Varying a minibinder against small ribosomal subunit protein bS6

The target is small ribosomal subunit protein bS6.

Target sequence: MNNFYEKVVLLLPTLTEEEVQEAVKKISSLIVENGGEILKVDNWGKKKLAYKLNRQTMGYYVLFLFKAPALSIKKMEEFYKVYDPVFKFMVFKLTKHQIAALPPEIKGIPVEPSEIASQG

Starting binder: GYKEVAIPYSKAPPRIILNVLLFMFGKKIKNLYNKLVDEVDSMTFEELAEALAKHGIEMFVDKEGNIIVRVPESEEDNQ

The predicted pose of the binder on its target:
Amino acid sequence: MNNFYEKVVLLLPTLTEEEVQEAVKKISSLIVENGGEILKVDNWGKKKLAYKLNRQTMGYYVLFLFKAPALSIKKMEEFYKVYDPVFKFMVFKLTKHQIAALPPEIKGIPVEPSEIASQG
Amino acid sequence: GYKEVAIPYSKAPPRIILNVLLFMFGKKIKNLYNKLVDEVDSMTFEELAEALAKHGIEMFVDKEGNIIVRVPESEEDNQ
Repeated sequence: MNNFYEKVVLLLPTLTEEEVQEAVKKISSLIVENGGEILKVDNWGKKKLAYKLNRQTMGYYVLFLFKAPALSIKKMEEFYKVYDPVFKFMVFKLTKHQIAALPPEIKGIPVEPSEIASQG
Repeated sequence: GYKEVAIPYSKAPPRIILNVLLFMFGKKIKNLYNKLVDEVDSMTFEELAEALAKHGIEMFVDKEGNIIVRVPESEEDNQ
């Protein structure tokens, strides 16, 4: 059974727009390759950080809403540890109430990661 | 002093605000996160702001439409 997750990712602020899109596409592909399904991707863009992190005062925020097998989360996190564009991430499991509050079209309609990234 | 985080739209659900706080501040916010996470889905922005204020955390919307959350610095934050 797949769980619903929300992932907050910080990408290096020095990435070009093309590099950002490549990173979003790579992260999205990992979710799908590990048996997951992308529900929504929100690019928040470059924002000032609350504190200097890994020598950065800025970061490019991307939020992913997705479902995936619980066991796949650890595998994806191991990739992020060595994937240079990502310098911070955190995965949150949605509760039963949070899942119920999601729009029905999001829960029932798979979103193609590459189509979303190509439109950005 | 304080450290602040900006969330890029004023209608972000309280869940997302709380998640971003845990993401940025980790251990400092963990107890508050655990206290609020089960209630957060039924909170309004104002109710979340009140809960945060009880812990010294200010939340408001700036003139650009970002939600600003200010977390007081502690000795741990300076190290």

All structures and effects on binding described here are computed, and none has been tested by experiment.

Step 1 is N19R, which is predicted to make the binder worse at holding the target. In the starting design, our first incumbent, Asn19 on the binder's first helix hydrogen-bonds to target Glu6 and rests against target Phe92. Arginine might seem a good partner for glutamate, but the variant has no reliable modeled pose, and the longer side chain may simply not fit.

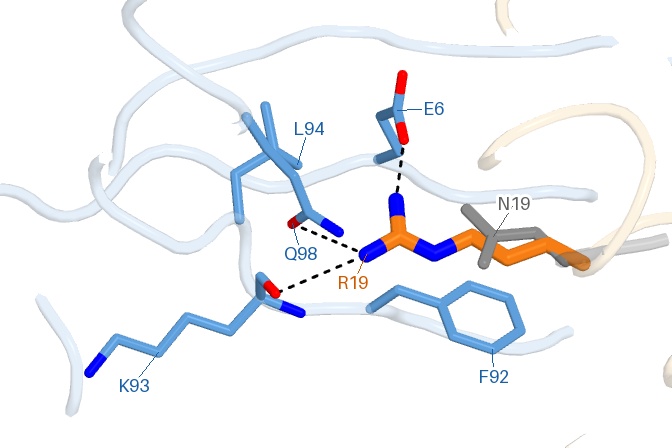
N19R near target Glu6 and Phe92, with the old side chain in gray, the new one in orange and target residues in blue. Dashes in these pictures mark polar contacts in a single prediction; the text counts only contacts that most of the models share.

Step 2, N19S+Y33F, destabilizes the modeled complex. Binder Tyr33, on the second helix, shares target Phe92 with Asn19. Serine shortens the reach toward target Glu6, while phenylalanine removes a hydroxyl. The variant cannot be placed with confidence, and either change could be responsible.

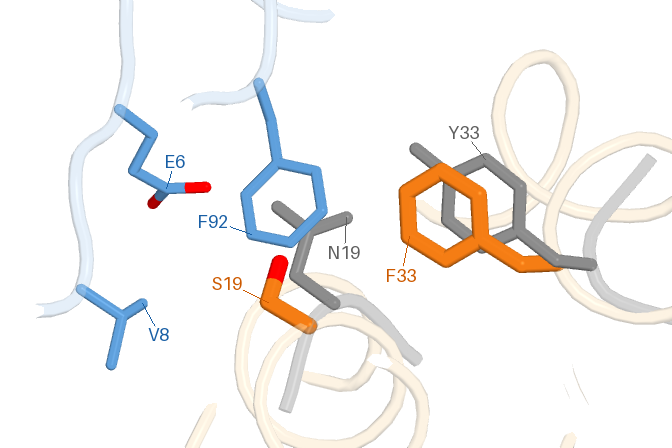
N19S+Y33F beside target Glu6, Val8 and Phe92.

In step 3, the binder carrying Y9G+V20R shows a predicted loss of affinity relative to the incumbent. Its loop residue Tyr9 only grazes target Trp44, whereas Val20 on the first helix sits against that ring. No dependable pose emerges. Glycine may loosen the loop, or arginine may bring charge into a nonpolar contact.

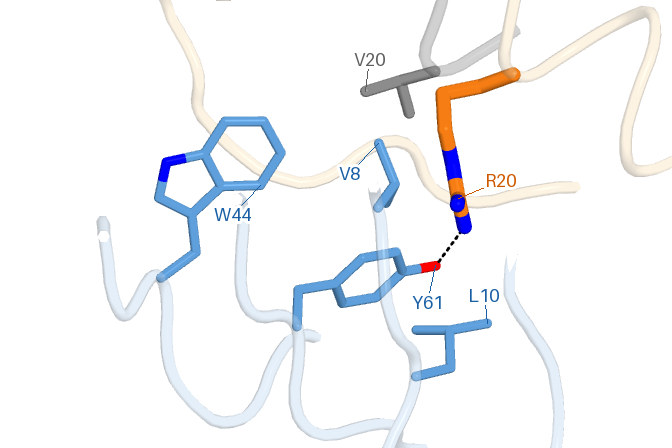
V20R with target Val8, Leu10, Trp44 and Tyr61.

According to the prediction, L22Q in step 4 weakens the binder's hold. Leu22, on its first helix, lies against target Met90 and Phe92. Where the glutamine would sit is uncertain, but a polar amide is probably a poor match for these greasy neighbors.

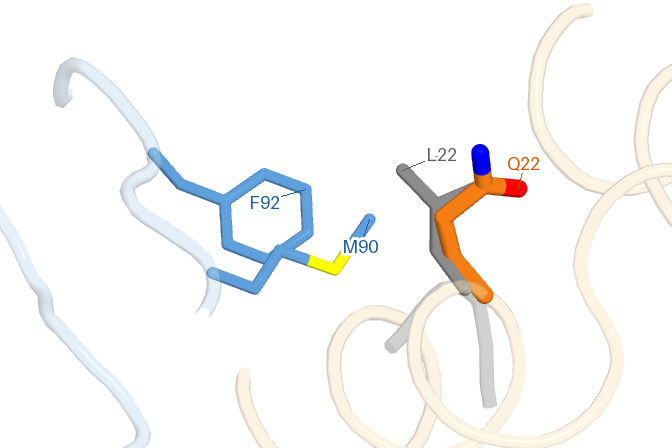
L22Q next to target Met90 and Phe92.

Step 5 tries E4F+F23P, and the computed outcome is a less stable complex. Binder Glu4, on the first strand, just brushes target Leu49 and Ala50. Binder Phe23, on the first helix, nestles among target Val8, Leu10, Tyr61, Lys88, Phe89 and Met90. Proline removes that ring and tends to break helices, making it the likelier culprit, though the changes come together and give no trustworthy pose.

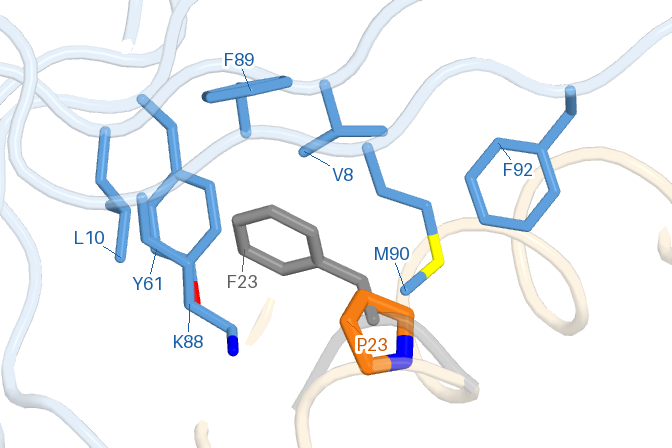
F23P laid onto the incumbent's pose, among target Val8, Leu10, Tyr61 and Met90.

Against the incumbent, F23L in step 6 lowers the expected affinity. Leucine keeps the position hydrophobic and suits a helix, yet the model cannot settle how this variant binds. The target patch around Val8, Leu10 and Met90 seems to need the broad, flat surface of phenylalanine.

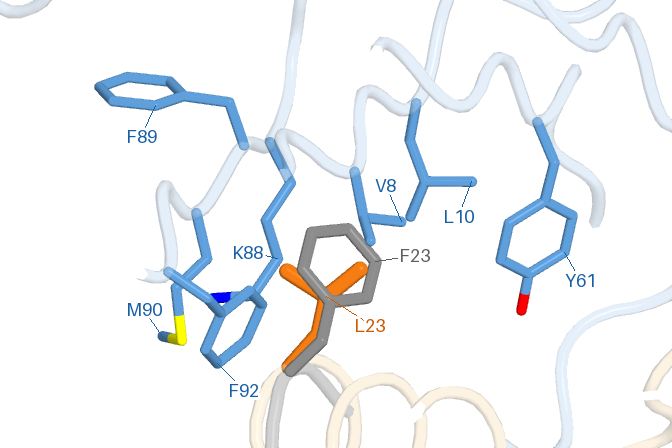
F23L facing target Val8, Leu10, Tyr61 and Met90.

Step 7, F23E, is predicted to leave the binder with a poorer grip. Target Lys88 offers a positive charge nearby, but most of what surrounds binder Phe23 is nonpolar, and burying a carboxylate there is probably costly. Again, no convincing pose is found.

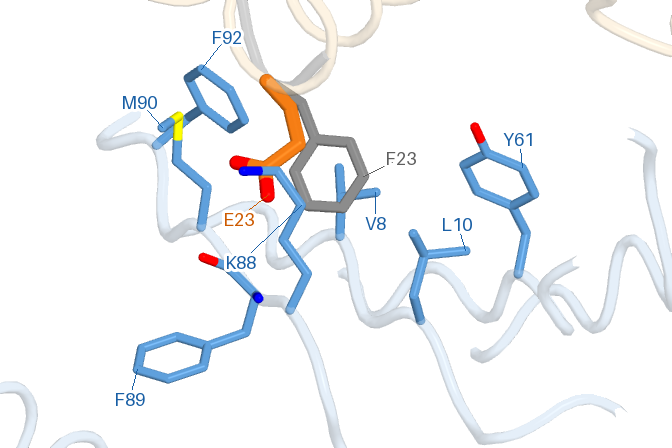
F23E superimposed on the incumbent's pose, near target Leu10, Tyr61 and Lys88.

In step 8, R15K+M24Y destabilizes the predicted complex. Both positions are on the binder's first helix. Arg15 forms a salt bridge with target Glu6 and touches target Gln98, while Met24 contacts target Leu49 and Tyr51, with a backbone hydrogen bond to the latter. Lysine keeps the charge but lacks arginine's forked tip, and tyrosine adds rigid bulk. With the pose uncertain and the changes paired, neither can be singled out.

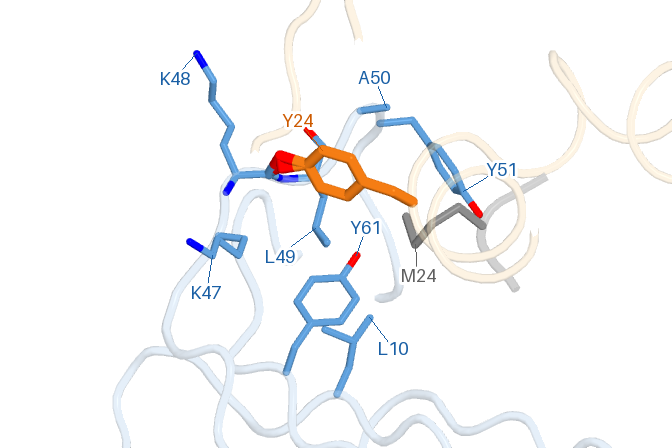
M24Y alongside target Leu49, Ala50, Tyr51 and Tyr61.

With D41L in step 9, predicted affinity is about the same as the incumbent's. Asp41, on the binder's second helix, leans on target Gln98. The leucine variant has no reliable pose, so contacts cannot explain the tie. The starting design remains the incumbent.

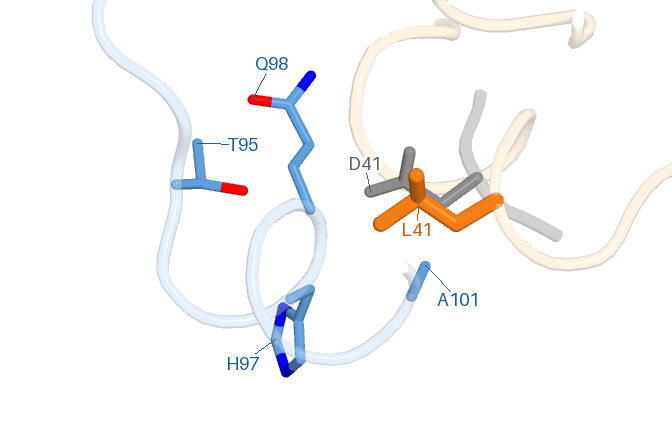
D41L near target His97, Gln98 and Ala101.

Step 10 is I7M, which the prediction says makes the binder better at holding the target. This residue on the first strand lies against target Trp44 both before and after. The gains appear nearby: binder Lys11 and Ala12 now also meet Trp44, and Lys11 hydrogen-bonds to the backbone of target Asn43. Flexible, unbranched methionine may let the neighboring loop settle closer. I7M is carried forward.

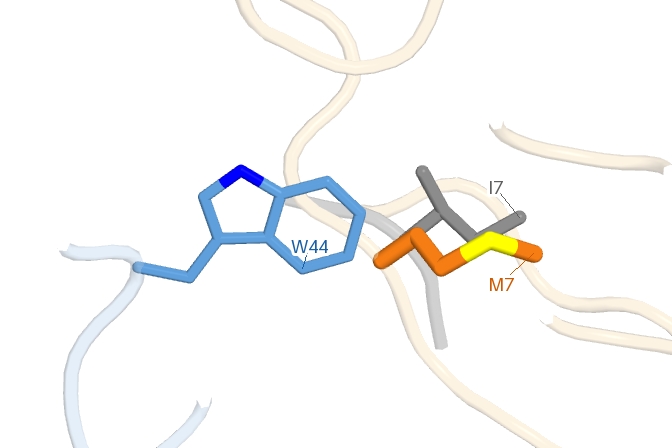
I7M against target Trp44.

Step 11, I16T+V40S, stabilizes the modeled complex. In the incumbent, Ile16 on the first helix touches target Glu6, Trp44 and Leu63. Threonine gives up Leu63, keeps the other contacts and adds a hydrogen bond to Glu6, while binder Arg15 gains contact with target Leu94. Position 40, on the binder's second helix, only skims target Gln98 as either valine or serine. Offering a hydroxyl to the carboxylate is a plausible explanation, but this step does not isolate it. Both changes join the incumbent.

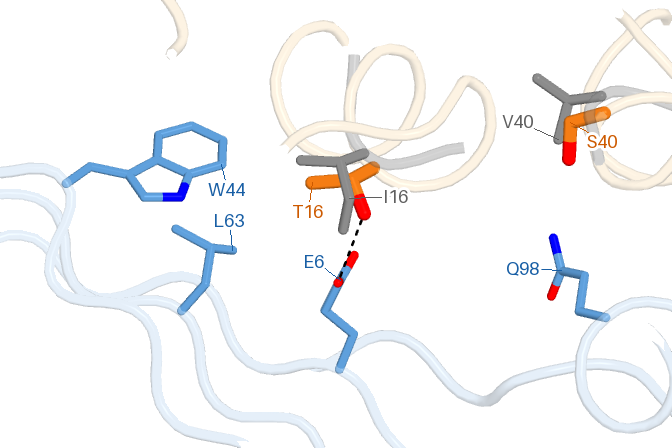
I16T+V40S with target Glu6, Trp44, Leu63 and Gln98.

In step 12, the binder carrying N19S+S40V loses predicted affinity and is set aside. Its Ser19 retains the hydrogen bond to target Glu6 and the contact with target Phe92, and the restored Val40 hardly reaches target Gln98. What disappears is a backbone hydrogen bond between binder Val37 and Gln98. The cost may therefore lie away from the changed residues, and it cannot be assigned to either one.

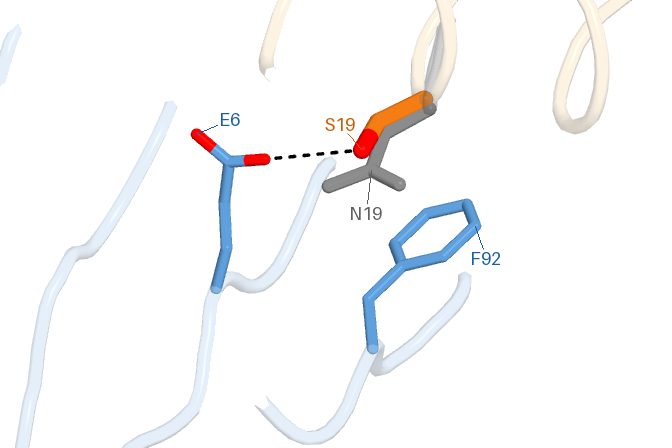
N19S beside target Glu6 and Phe92.

Step 13, F23Y, is predicted to make the binder far worse at holding the target. Only a hydroxyl is added to the ring lodged among target Val8, Leu10, Tyr61 and their neighbors, yet no credible pose remains. The site probably lacks either the room or a hydrogen-bonding partner for it. The binder keeps Phe23.

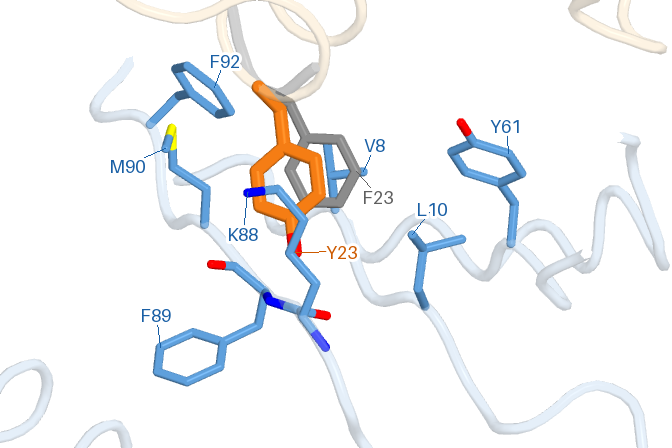
F23Y laid onto the incumbent's pose, among target Val8, Leu10, Tyr61 and Phe92.

The computed outcome of M24E in step 14 is a more stable complex. The incumbent's Met24 touches target Tyr51 and makes a backbone hydrogen bond to it. Glutamate instead lies along target Leu49 and Tyr61, hydrogen-bonding to Tyr61 and to the backbone of target Ala50. Binder Val20 also gains contact with Tyr61, and binder Phe25 with Tyr51. The carboxylate appears to satisfy polar groups that methionine's side chain cannot, while its carbon stem still packs. This variant becomes the incumbent.

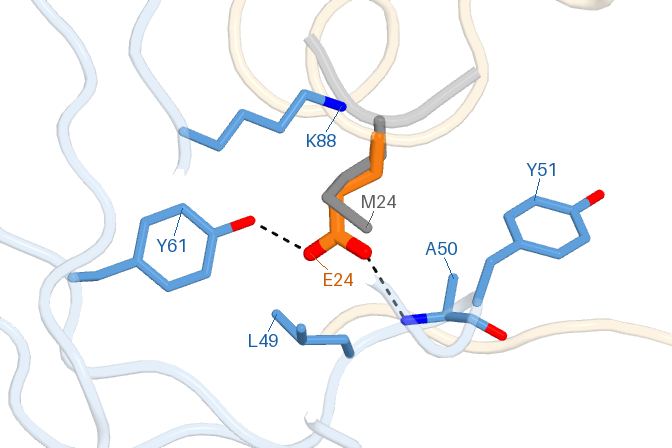
M24E with target Leu49, Ala50, Tyr51 and Tyr61.

Step 15 repeats F23Y on the new incumbent and shows a large loss of predicted affinity. Binder Phe23 occupies the same patch, now with a backbone hydrogen bond to target Lys88, and the tyrosine variant again cannot be placed reliably. Having glutamate next door evidently does not make the hydroxyl acceptable, and the change is dropped.

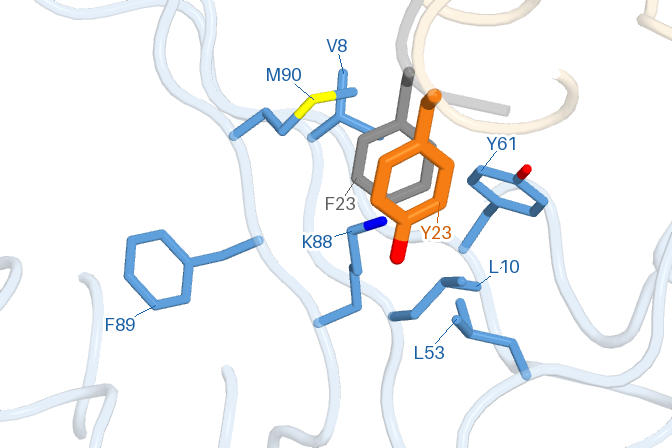
F23Y near target Val8, Leu10, Tyr61 and Lys88.

According to the prediction, A12I in step 16 leaves the binder about as good at holding the target as before. Either side chain at this loop position touches target Trp44, so the extra bulk finds no new partner. Elsewhere, the backbone hydrogen bond between binder Val37 and target Gln98 is lost, which cautions against blaming step 12 on that bond alone. The incumbent keeps Ala12.

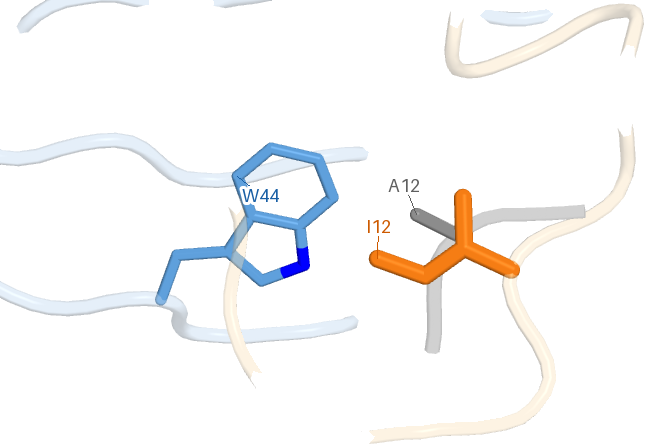
A12I against target Trp44.

Step 17, E24F, greatly destabilizes the modeled complex. Phenylalanine touches target Leu49, Ala50, Tyr51 and Tyr61 and recovers the backbone hydrogen bond to Tyr51, but glutamate's bonds to Ala50 and Tyr61 are gone. Binder Val20 and Phe23 also lose touch with Tyr61, and binder Lys3 with Ala50. A new hydrogen bond from binder Ser40 to target Gln98 does not compensate. The ring may wedge its neighbors away, a reminder that a residue can touch more of the target while the whole interface suffers. Glu24 stays.

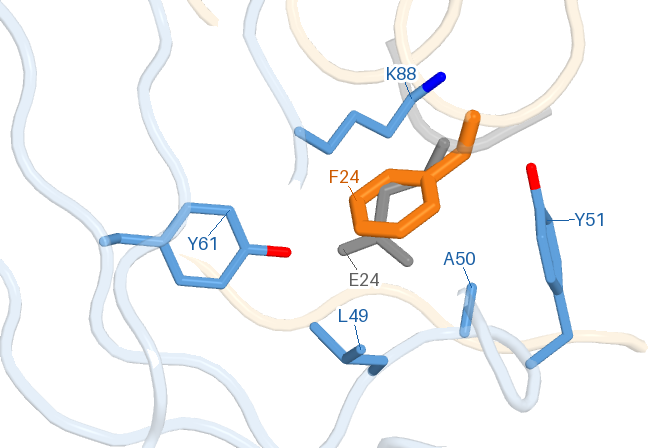
E24F among target Leu49, Ala50, Tyr51 and Tyr61.

In step 18, the binder carrying D41S gains predicted affinity over the incumbent. Its Asp41, on the second helix, rests against target Ala101 at this stage, whereas serine meets target His97 and Gln98. A small, neutral side chain may let the two helices fit together more closely, though the contacts alone do not establish why. The change is kept.

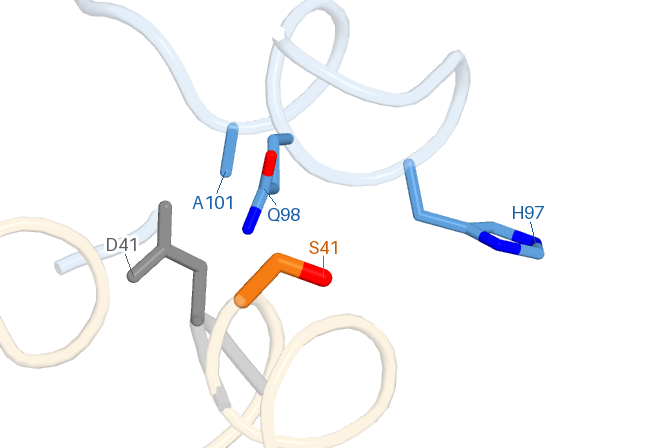
D41S next to target His97, Gln98 and Ala101.

The best design in the series carries I7M+I16T+M24E+V40S+D41S. It is predicted to bind far better than the start, and its interface is modeled with confidence.

Final binder: GYKEVAMPYSKAPPRTILNVLLFEFGKKIKNLYNKLVDESSSMTFEELAEALAKHGIEMFVDKEGNIIVRVPESEEDNQ

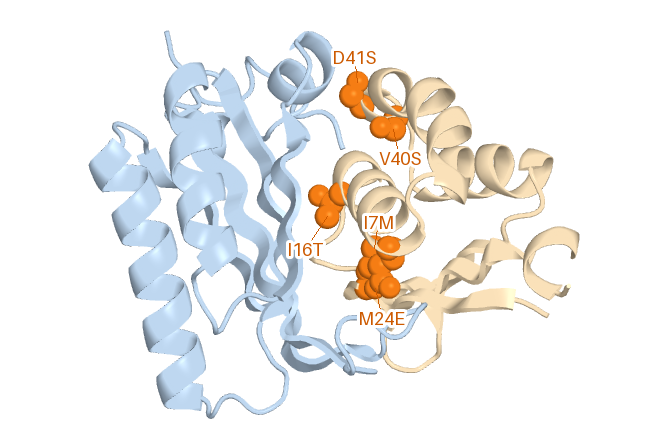
The whole final complex, with the target in pale blue, the binder in pale orange and side chains that differ from the start as orange spheres.

The predictions favor a binder whose first helix carries most of the interface. Its anchor is Phe23, set in the target patch around Val8, Leu10, Tyr61 and Met90, where leucine, glutamate and tyrosine all fare worse. Nonpolar side chains support it, with binder Leu22 on target Phe92, and binder Met7 and Val20 on target Trp44.

The favored polar groups have specific partners. Binder Arg15, Thr16 and Asn19 converge on target Glu6, and binder Glu24 bonds to target Tyr61 and the Ala50 backbone. On the second helix, a small serine at position 41 suits target His97 and Gln98. The predictions argue against arginine at binder position 19, a polar amide at 22, an added hydroxyl at 23 and an aromatic ring at 24, and they show no benefit from extra bulk at 12.